User: Which surface of the target does this binder cover? The target is an ABM domain-containing protein from Actinomycetes, and the binder is a nanobody.

Target: MIARSWRAVATPAGSDRYGEHFRTSVLTDLRTTPGFRRAYLMLSPEGDEVRIHVLTLWESMDAIAGFAGATPNRAVVEPEARAALLRFDETVHHSEATEFSA

Starting binder: QVQLQESGGGLVQAGGSLTLSCAVSGLTSKINSMGWFRQAPGKEREFVAAISSIDGSTYYTDSVKGRFTISRDNAKNTVFLQMNSLKPEDTAVYYCAARRSPSVKRFRNPEYINYWGQGTQVTVSS

The predicted pose of the binder on its target:
Amino acid sequence: MIARSWRAVATPAGSDRYGEHFRTSVLTDLRTTPGFRRAYLMLSPEGDEVRIHVLTLWESMDAIAGFAGATPNRAVVEPEARAALLRFDETVHHSEATEFSA
Amino acid sequence: QVQLQESGGGLVQAGGSLTLSCAVSGLTSKINSMGWFRQAPGKEREFVAAISSIDGSTYYTDSVKGRFTISRDNAKNTVFLQMNSLKPEDTAVYYCAARRSPSVKRFRNPEYINYWGQGTQVTVSS
């Protein structure tokens, strides 16, 4: 299984707008791409900012390419997301993941 | 394993019409959206139109709205671009493109495209 990790920073209002963008634009693509397993939108308030971490779990790198295209390590940030963010990572990190549960 | 073949390009006078076709072969069950990009000499490849195979939704770049119509023949795995009221500015190589994900808005970014066709030349004379 592959974990796909991307980070960004927003104001509190920006993080709300990013969450709406994620639910209305990104999540639909994720749910319908073969090999998608799970997504976490993680928000960490930090002073006047919110740190955003989007973690998605996938069956394979090939599955990720169906969503992200031929250069999956490169972050492609939609105009709506750019407008909501103060800054964001231009790269996306992938890790082999083994899931454990209680 | 997915192959895209464009046809229908050519020379047309300004104000004229042209229909582009793109036939999909190979593992077509992996395709959830299709569309068109174009590239004029000295410019970057730009998005034109996309259609979702899931719900039939469409999305167009602003400069072609009202003039171009994207459609799909589900029985033949073919996508069409009907181009009306053509302008010299529409002159470009037109590329068929396909994604394994259905969002027509995300189709706008060429980095999200999984499969590309070879391109067909469209030339609009004044």

Model: It covers two helical stretches, around the target's Asp29 and Gly66, and a loop leading to Glu78 and Glu80. Acidic side chains dot this surface, and the nanobody meets it mainly through its arginine-rich CDR3 loop. Numbering is sequential along each chain, rather than following an antibody scheme. All structures and outcomes here are computed predictions, untested by experiment.

User: In what direction, if any, would Tyr112His move predicted binding?

Model: Neither way; it stays about level. The binder's Tyr112 lies against the target's Ala68 and Val76 and hydrogen-bonds to the Val76 backbone. The smaller histidine keeps only the packing on Val76, which suggests the hydrogen bond is dispensable. The starting design remains the running best.

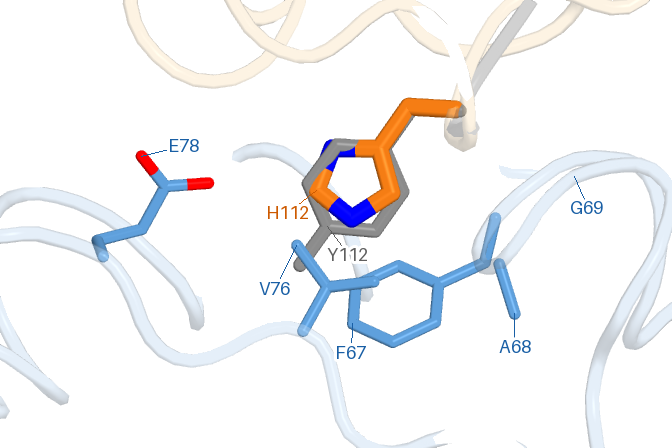
Tyr112His near the target's Ala68 and Val76, with the old side chain gray, the new one orange and target residues blue. Each close-up shows one of several predicted models, with close polar atoms joined by dashes; the discussion ignores those that don't recur across predictions.

User: Tell me whether Ser101Phe+Ser103Glu affects binding.

Model: It seems to: predicted binding weakens sharply, and no reliable pose emerges. The binder's Ser101 originally hydrogen-bonds to the target's Thr33 and Gly66 backbone, while Ser103 sits against the target's Asp29, bonding to it through its own backbone. Phenylalanine may be too bulky, and glutamate may repel Asp29, but their effects can't be separated.

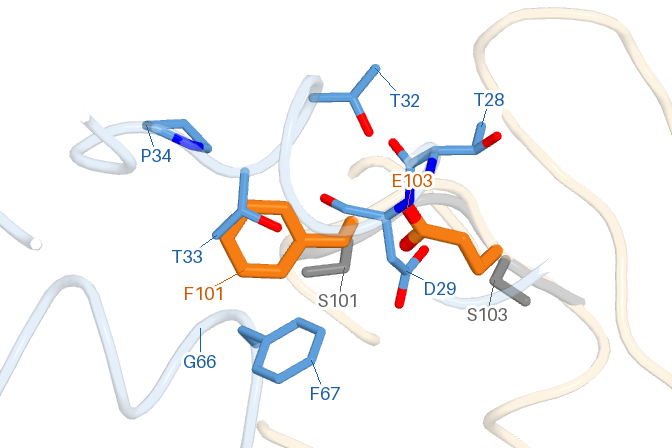
Ser101Phe+Ser103Glu laid onto the earlier pose, beside the target's Asp29, Thr33 and Gly66.

User: Should the Arg100Gln+Pro102Asp design bind worse than the running best?

Model: No, it should bind about the same. Glutamine still rests on the target's Gly66 but gives up arginine's salt bridge and backbone hydrogen bond with Asp62. Aspartate keeps proline's contact with the target's Thr32 and loses the one with Asp29. Meanwhile, the binder's Ser101 trades its bond to Gly66 for bonds to Asp29, which may offset the losses. Neither mutation is kept.

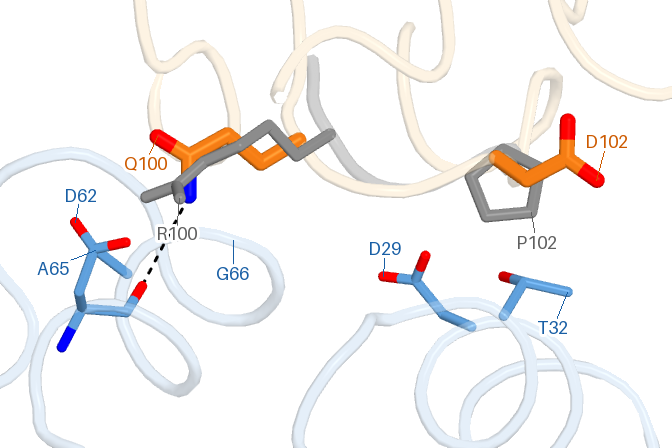
Arg100Gln+Pro102Asp with the target's Asp29, Thr32, Asp62 and Gly66.

User: Tag the prediction for Arg99Ser: better, worse or tie.

Model: Worse, by a wide margin. The binder's Arg99 forms a salt bridge with the target's Asp29 and a hydrogen bond to the Phe67 backbone, linking both helical stretches. Serine has neither the charge nor the reach for that, and the model can't place the binder with confidence. Arg99 looks like an anchor.

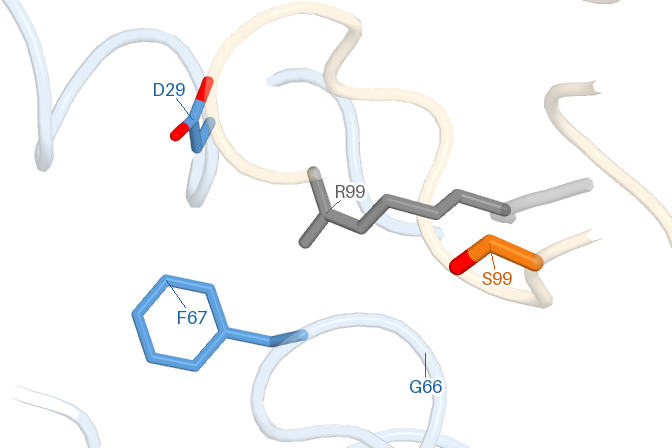
Arg99Ser beside the target's Asp29, Gly66 and Phe67.

User: Does Arg100Asn make this a weaker binder?

Model: Not weaker, just equivalent in the prediction. Like glutamine, asparagine stays against the target's Gly66 and lets go of Asp62, while the binder's Ser101 picks up a hydrogen bond to the target's Asp29. The Asp62 salt bridge apparently adds little, perhaps because water competes for it. The running best is unchanged.

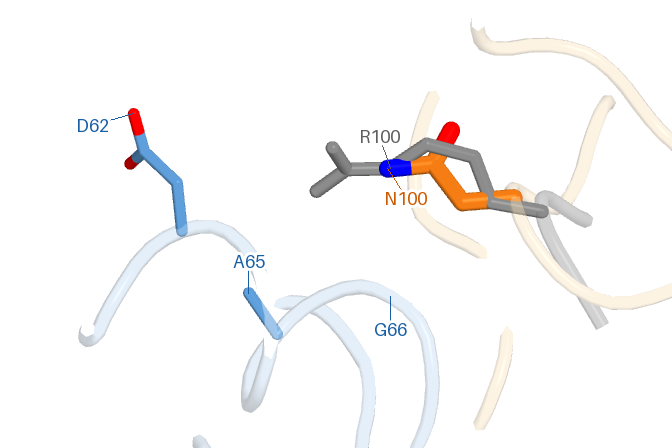
Arg100Asn near the target's Asp62, Ala65 and Gly66.

User: True or false: Ser101Tyr+Asn114Phe weakens binding.

Model: True, it is predicted to become far weaker, with no dependable pose. Aromatic rings replace two small polar binder residues: Ser101, which bonds to the target's Thr33 and Gly66, and Asn114, which bonds to the target's Ala65 backbone. A second poor result with a ring at 101 suggests crowding there, although Asn114Phe could also be responsible.

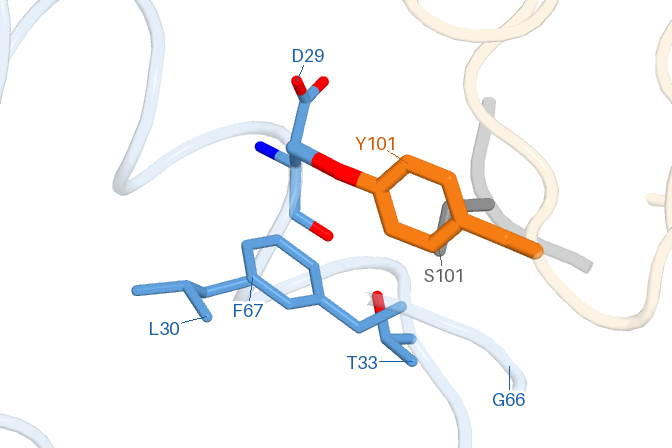
Ser101Tyr among the target's Asp29, Leu30, Thr33, Gly66 and Phe67.

User: Which way, if any, would Arg100Thr+Ile113Trp move binding?

Model: Steeply downward, according to the model, which finds no convincing pose. The binder loses Arg100, its link to the target's Asp62, but earlier designs tolerate that. Its Ile113 has no steady target contact to lose, so the contacts don't explain the drop. Either branched threonine or bulky tryptophan might distort CDR3.

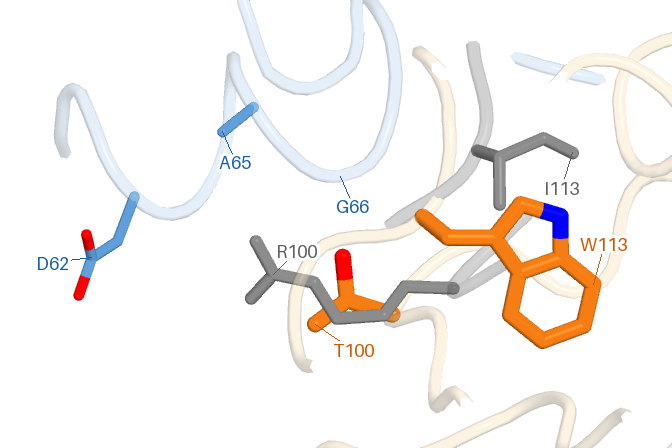
Arg100Thr+Ile113Trp, with the target's Asp62, Ala65 and Gly66.

User: Does Ser101Ala+Pro102Ser affect how the binder binds?

Model: It seems to: predicted binding improves. Alanine gives up serine's hydrogen bonds to the target's Thr33 and Gly66 and packs against Asp29. At 102, serine stays against the target's Thr32 and adds hydrogen bonds to it through both side chain and backbone. Proline has no hydroxyl or backbone NH to offer, so this may help, though credit belongs to the pair. The binder's Arg106 also gains contact with the target's Val26. This design becomes the running best, and both mutations carry forward.

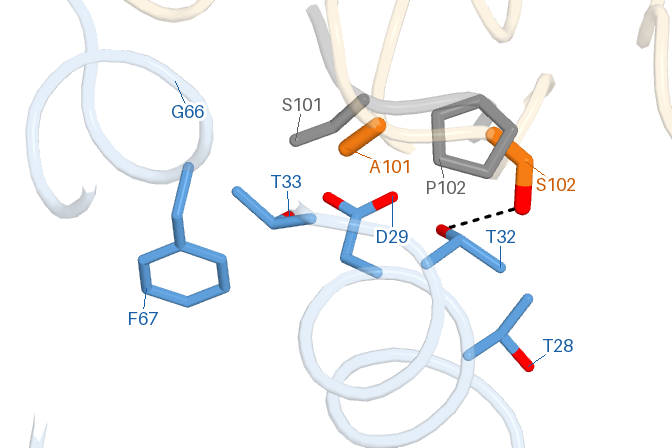
Ser101Ala+Pro102Ser beside the target's Asp29, Thr32, Thr33 and Gly66.

User: Should Arg100Gln+Arg106Lys bind worse than this new running best?

Model: Yes, it is expected to bind much worse. Glutamine again keeps the target's Gly66 and drops Asp62. The binder's Arg106 lies against the target's Val26, Asp29, Phe67 and Glu78, forming salt bridges with both acids. Lysine preserves those bridges but loses the two hydrophobic neighbors, hinting that charge alone is insufficient. This design can't apportion the loss between its mutations.

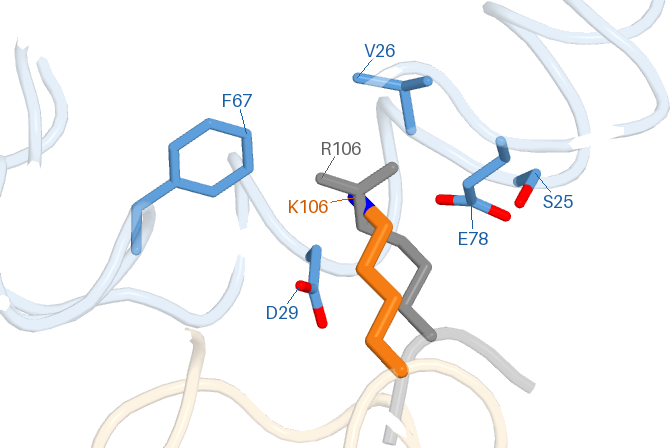
Arg106Lys among the target's Val26, Asp29, Phe67 and Glu78.

User: Tag Arg106Lys alone: better, worse or tie.

Model: Worse in the prediction, though less so than the pair. Lysine forms a salt bridge with the target's Asp29 and touches Glu78, but no longer bridges to Glu78 or reaches Val26 and Phe67. Arginine's broad, flat guanidinium group probably suits this spot because it can engage both acids while lying against nonpolar side chains. Arg106 stays.

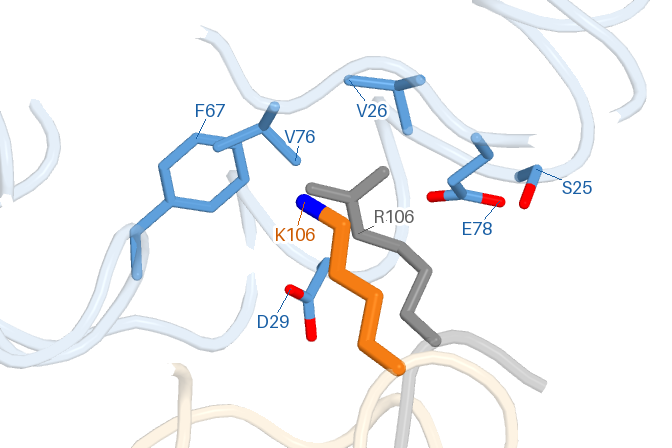
Arg106Lys with the target's Val26, Asp29, Phe67, Val76 and Glu78.

User: I wonder whether Arg108Tyr makes this a weaker binder.

Model: Yes, a weaker one, as modelled. The binder's Arg108 pairs with the target's Glu80. Tyrosine rests against Glu78 instead, and the binder's Arg106 slips off the target's Val26. A neutral ring seems a poor substitute for a positive charge on this acidic stretch.

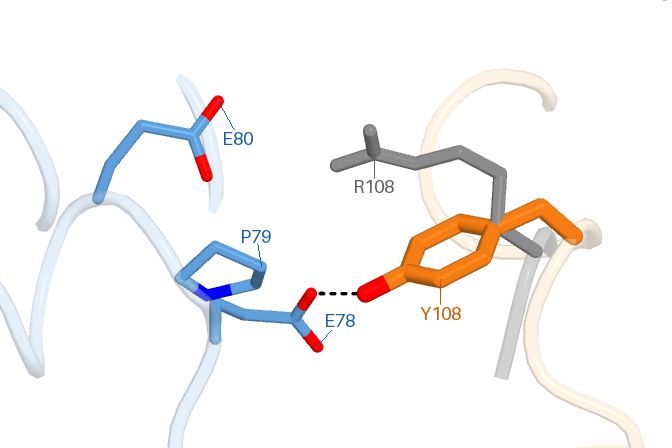
Arg108Tyr beside the target's Glu78, Pro79 and Glu80.

User: True or false: Arg99Trp makes the binder weaker.

Model: True, and the predicted loss is large. Tryptophan makes no lasting contact, so arginine's links to the target's Asp29 and Phe67 disappear. The pose shifts: the binder's Lys30 finds the target's Asp62, while its Arg100 loses the Asp62 backbone bond and its Asn32 releases the target's Thr32. Bulk apparently can't replace a well-placed charge and hydrogen bond donor.

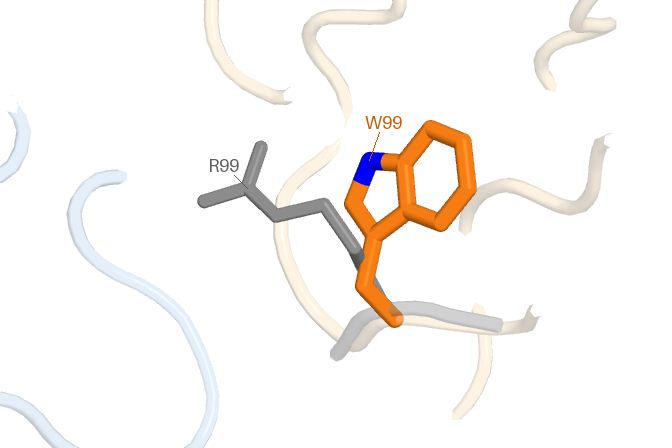
Arg99Trp with the old binder laid onto the new pose, where no target residue is close enough to be drawn.

User: In what direction, if any, would Arg99Ser move binding now that Ala101 and Ser102 are present?

Model: Downward, though the predicted drop is milder than before. Serine only grazes the target's Gly69, leaving arginine's partners Asp29 and Phe67. The binder again shifts, its Ala101 moving from the target's Asp29 to Gly66 and Phe67, and its Lys30 pairing with the target's Asp62. Both a small and a large replacement displace the binder, suggesting that Arg99 sets its position.

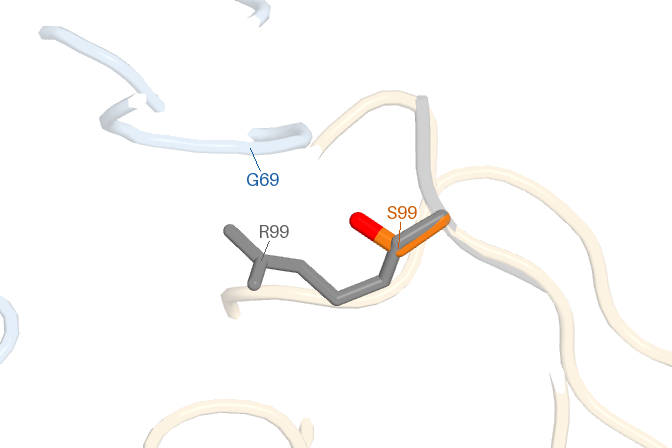
Arg99Ser near the target's Gly69, with the old binder laid onto the new pose.

User: Tell me whether Asn32Tyr, in the binder's CDR1, affects binding.

Model: It seems to: computed binding weakens greatly. Asparagine hydrogen-bonds to the backbone of the target's Thr32, whereas tyrosine packs against Thr32 and Pro34 without that bond. Farther away, the binder's Arg106 loses the target's Val26 and Phe67, and its Arg108 loses the Glu80 salt bridge. The larger ring may nudge the whole binder out of alignment.

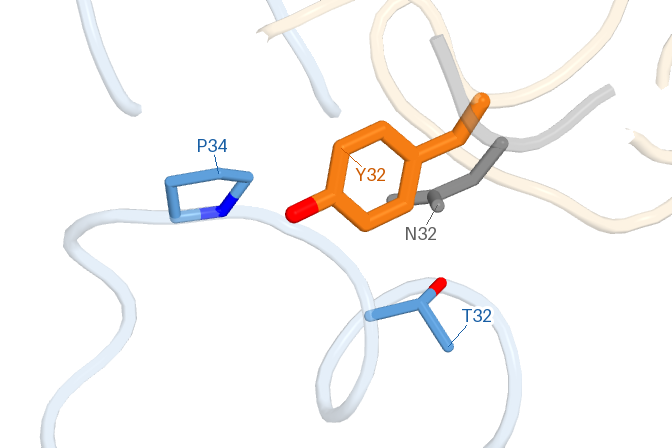
The binder's Asn32Tyr beside the target's Thr32 and Pro34.

User: Should the Arg100Leu+Arg106Asn design bind worse than the running best?

Model: Yes, it should bind far worse, and its pose is unresolved. The binder gives up two positive charges, one facing the target's Asp62 and the other between Asp29 and Glu78. Since even lysine falls short at 106, short, neutral asparagine is a likely contributor, but leucine's share is unknown.

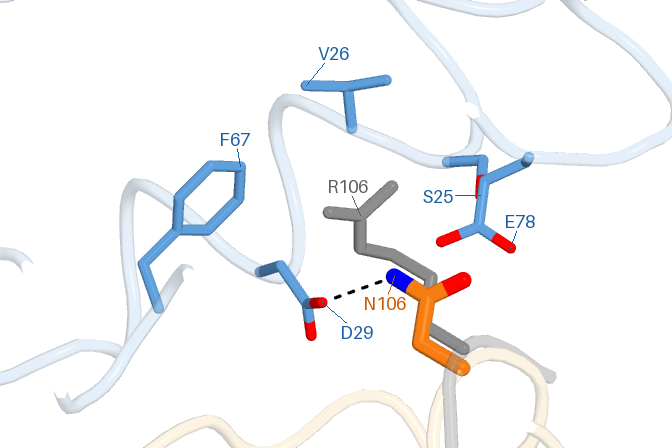
Arg106Asn among the target's Val26, Asp29, Phe67 and Glu78.

User: Tag Tyr112Phe: better, worse or tie.

Model: Better, as predicted by the model. Removing the hydroxyl from the binder's Tyr112 costs the hydrogen bond to the target's Val76 backbone, but the ring still covers Ala68 and Val76. Histidine, which also lacks that bond, loses Ala68 and only ties. Together they suggest that this small hydrophobic patch prefers a nonpolar ring spanning both residues. Phe112 joins Ala101 and Ser102 in the running best.

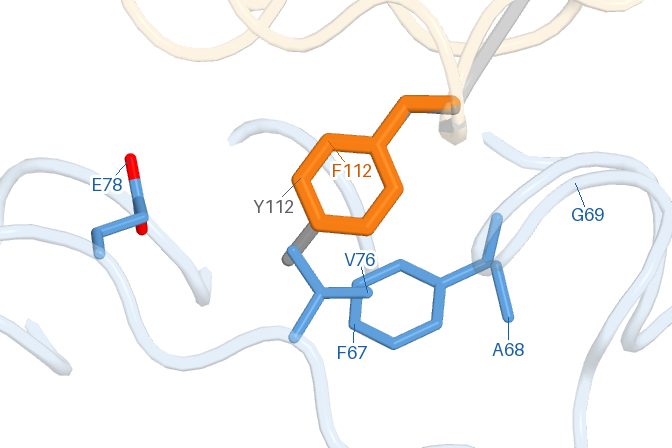
Tyr112Phe beside the target's Ala68 and Val76.

User: Does Arg100Gln by itself make this a weaker binder?

Model: Not weaker; the predictions are roughly equal. Glutamine keeps the target's Gly66 and releases Asp62. The binder's Lys30 and Ile54 gain contact with the target's Pro34 and Thr32, respectively, while its Arg106 loses Phe67. The Asp62 bridge again looks optional, at least with Arg106 present. With no gain, Arg100 stays.

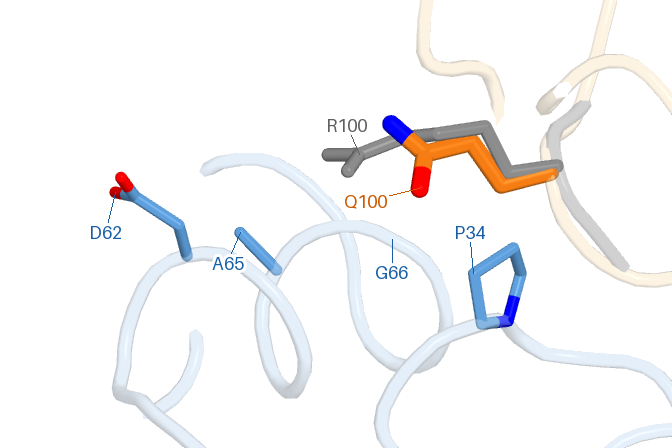
Arg100Gln with the target's Pro34, Asp62, Ala65 and Gly66.

User: True or false: Ser102Trp makes the binder weaker.

Model: True, it is predicted to be much weaker. In the running best, the binder's Ser102 hydrogen-bonds through its backbone to the target's Asp29 and Thr32, and through its side chain to Thr32. Tryptophan packs on Thr28 and Thr32 and keeps a bond to Thr32, but its backbone bonds vanish. Its bulk probably holds the loop away from the helix.

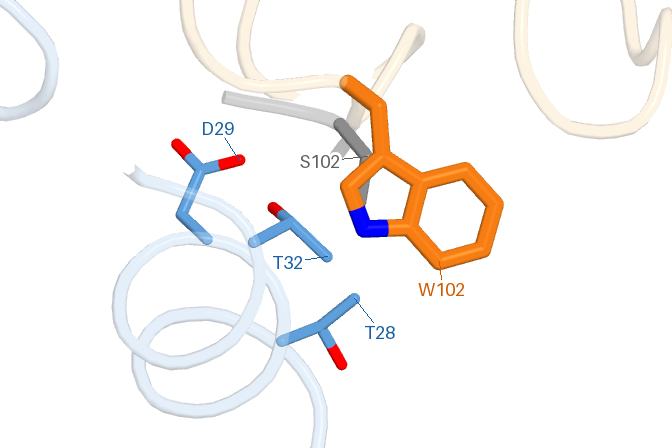
Ser102Trp beside the target's Thr28, Asp29 and Thr32.

User: Which design is best overall?

Model: The one carrying Ser101Ala+Pro102Ser+Tyr112Phe. It is predicted to bind far better than the starting design, with a confidently modelled interface.

Final binder: QVQLQESGGGLVQAGGSLTLSCAVSGLTSKINSMGWFRQAPGKEREFVAAISSIDGSTYYTDSVKGRFTISRDNAKNTVFLQMNSLKPEDTAVYYCAARRASSVKRFRNPEFINYWGQGTQVTVSS

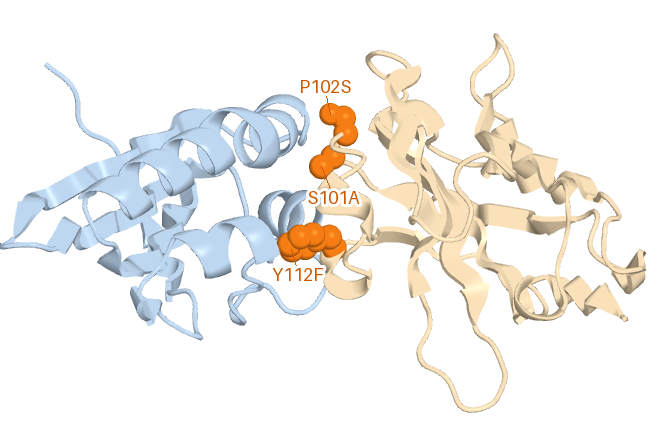
The final complex, with the target pale blue, the binder pale orange and the side chains at 101, 102 and 112 as orange spheres.

User: So what does this target want from a binder?

Model: The predictions favor arginines facing its acids. The binder's Arg99 links the target's Asp29 to the Phe67 backbone, Arg106 spans Asp29 and Glu78, and Arg108 pairs with Glu80. Arg100 is more forgiving, with glutamine or asparagine alone predicted to bind about as well.

Near the target's Asp29 and Thr32, they favor compact residues: Ala101 and Ser102 together, with the loop backbone close enough to hydrogen-bond, and Asn32 in CDR1. Over the target's Ala68 and Val76, they favor phenylalanine at 112. The binder's Ser103, Lys105, Glu111 and Asn114 add polar contacts, though no design tests them individually.

The predictions argue against replacing the arginines at 99, 106 or 108, even with lysine at 106, and against large rings at binder positions 32, 102 and probably 101. A new contact is no bargain if it displaces the ones that position the binder.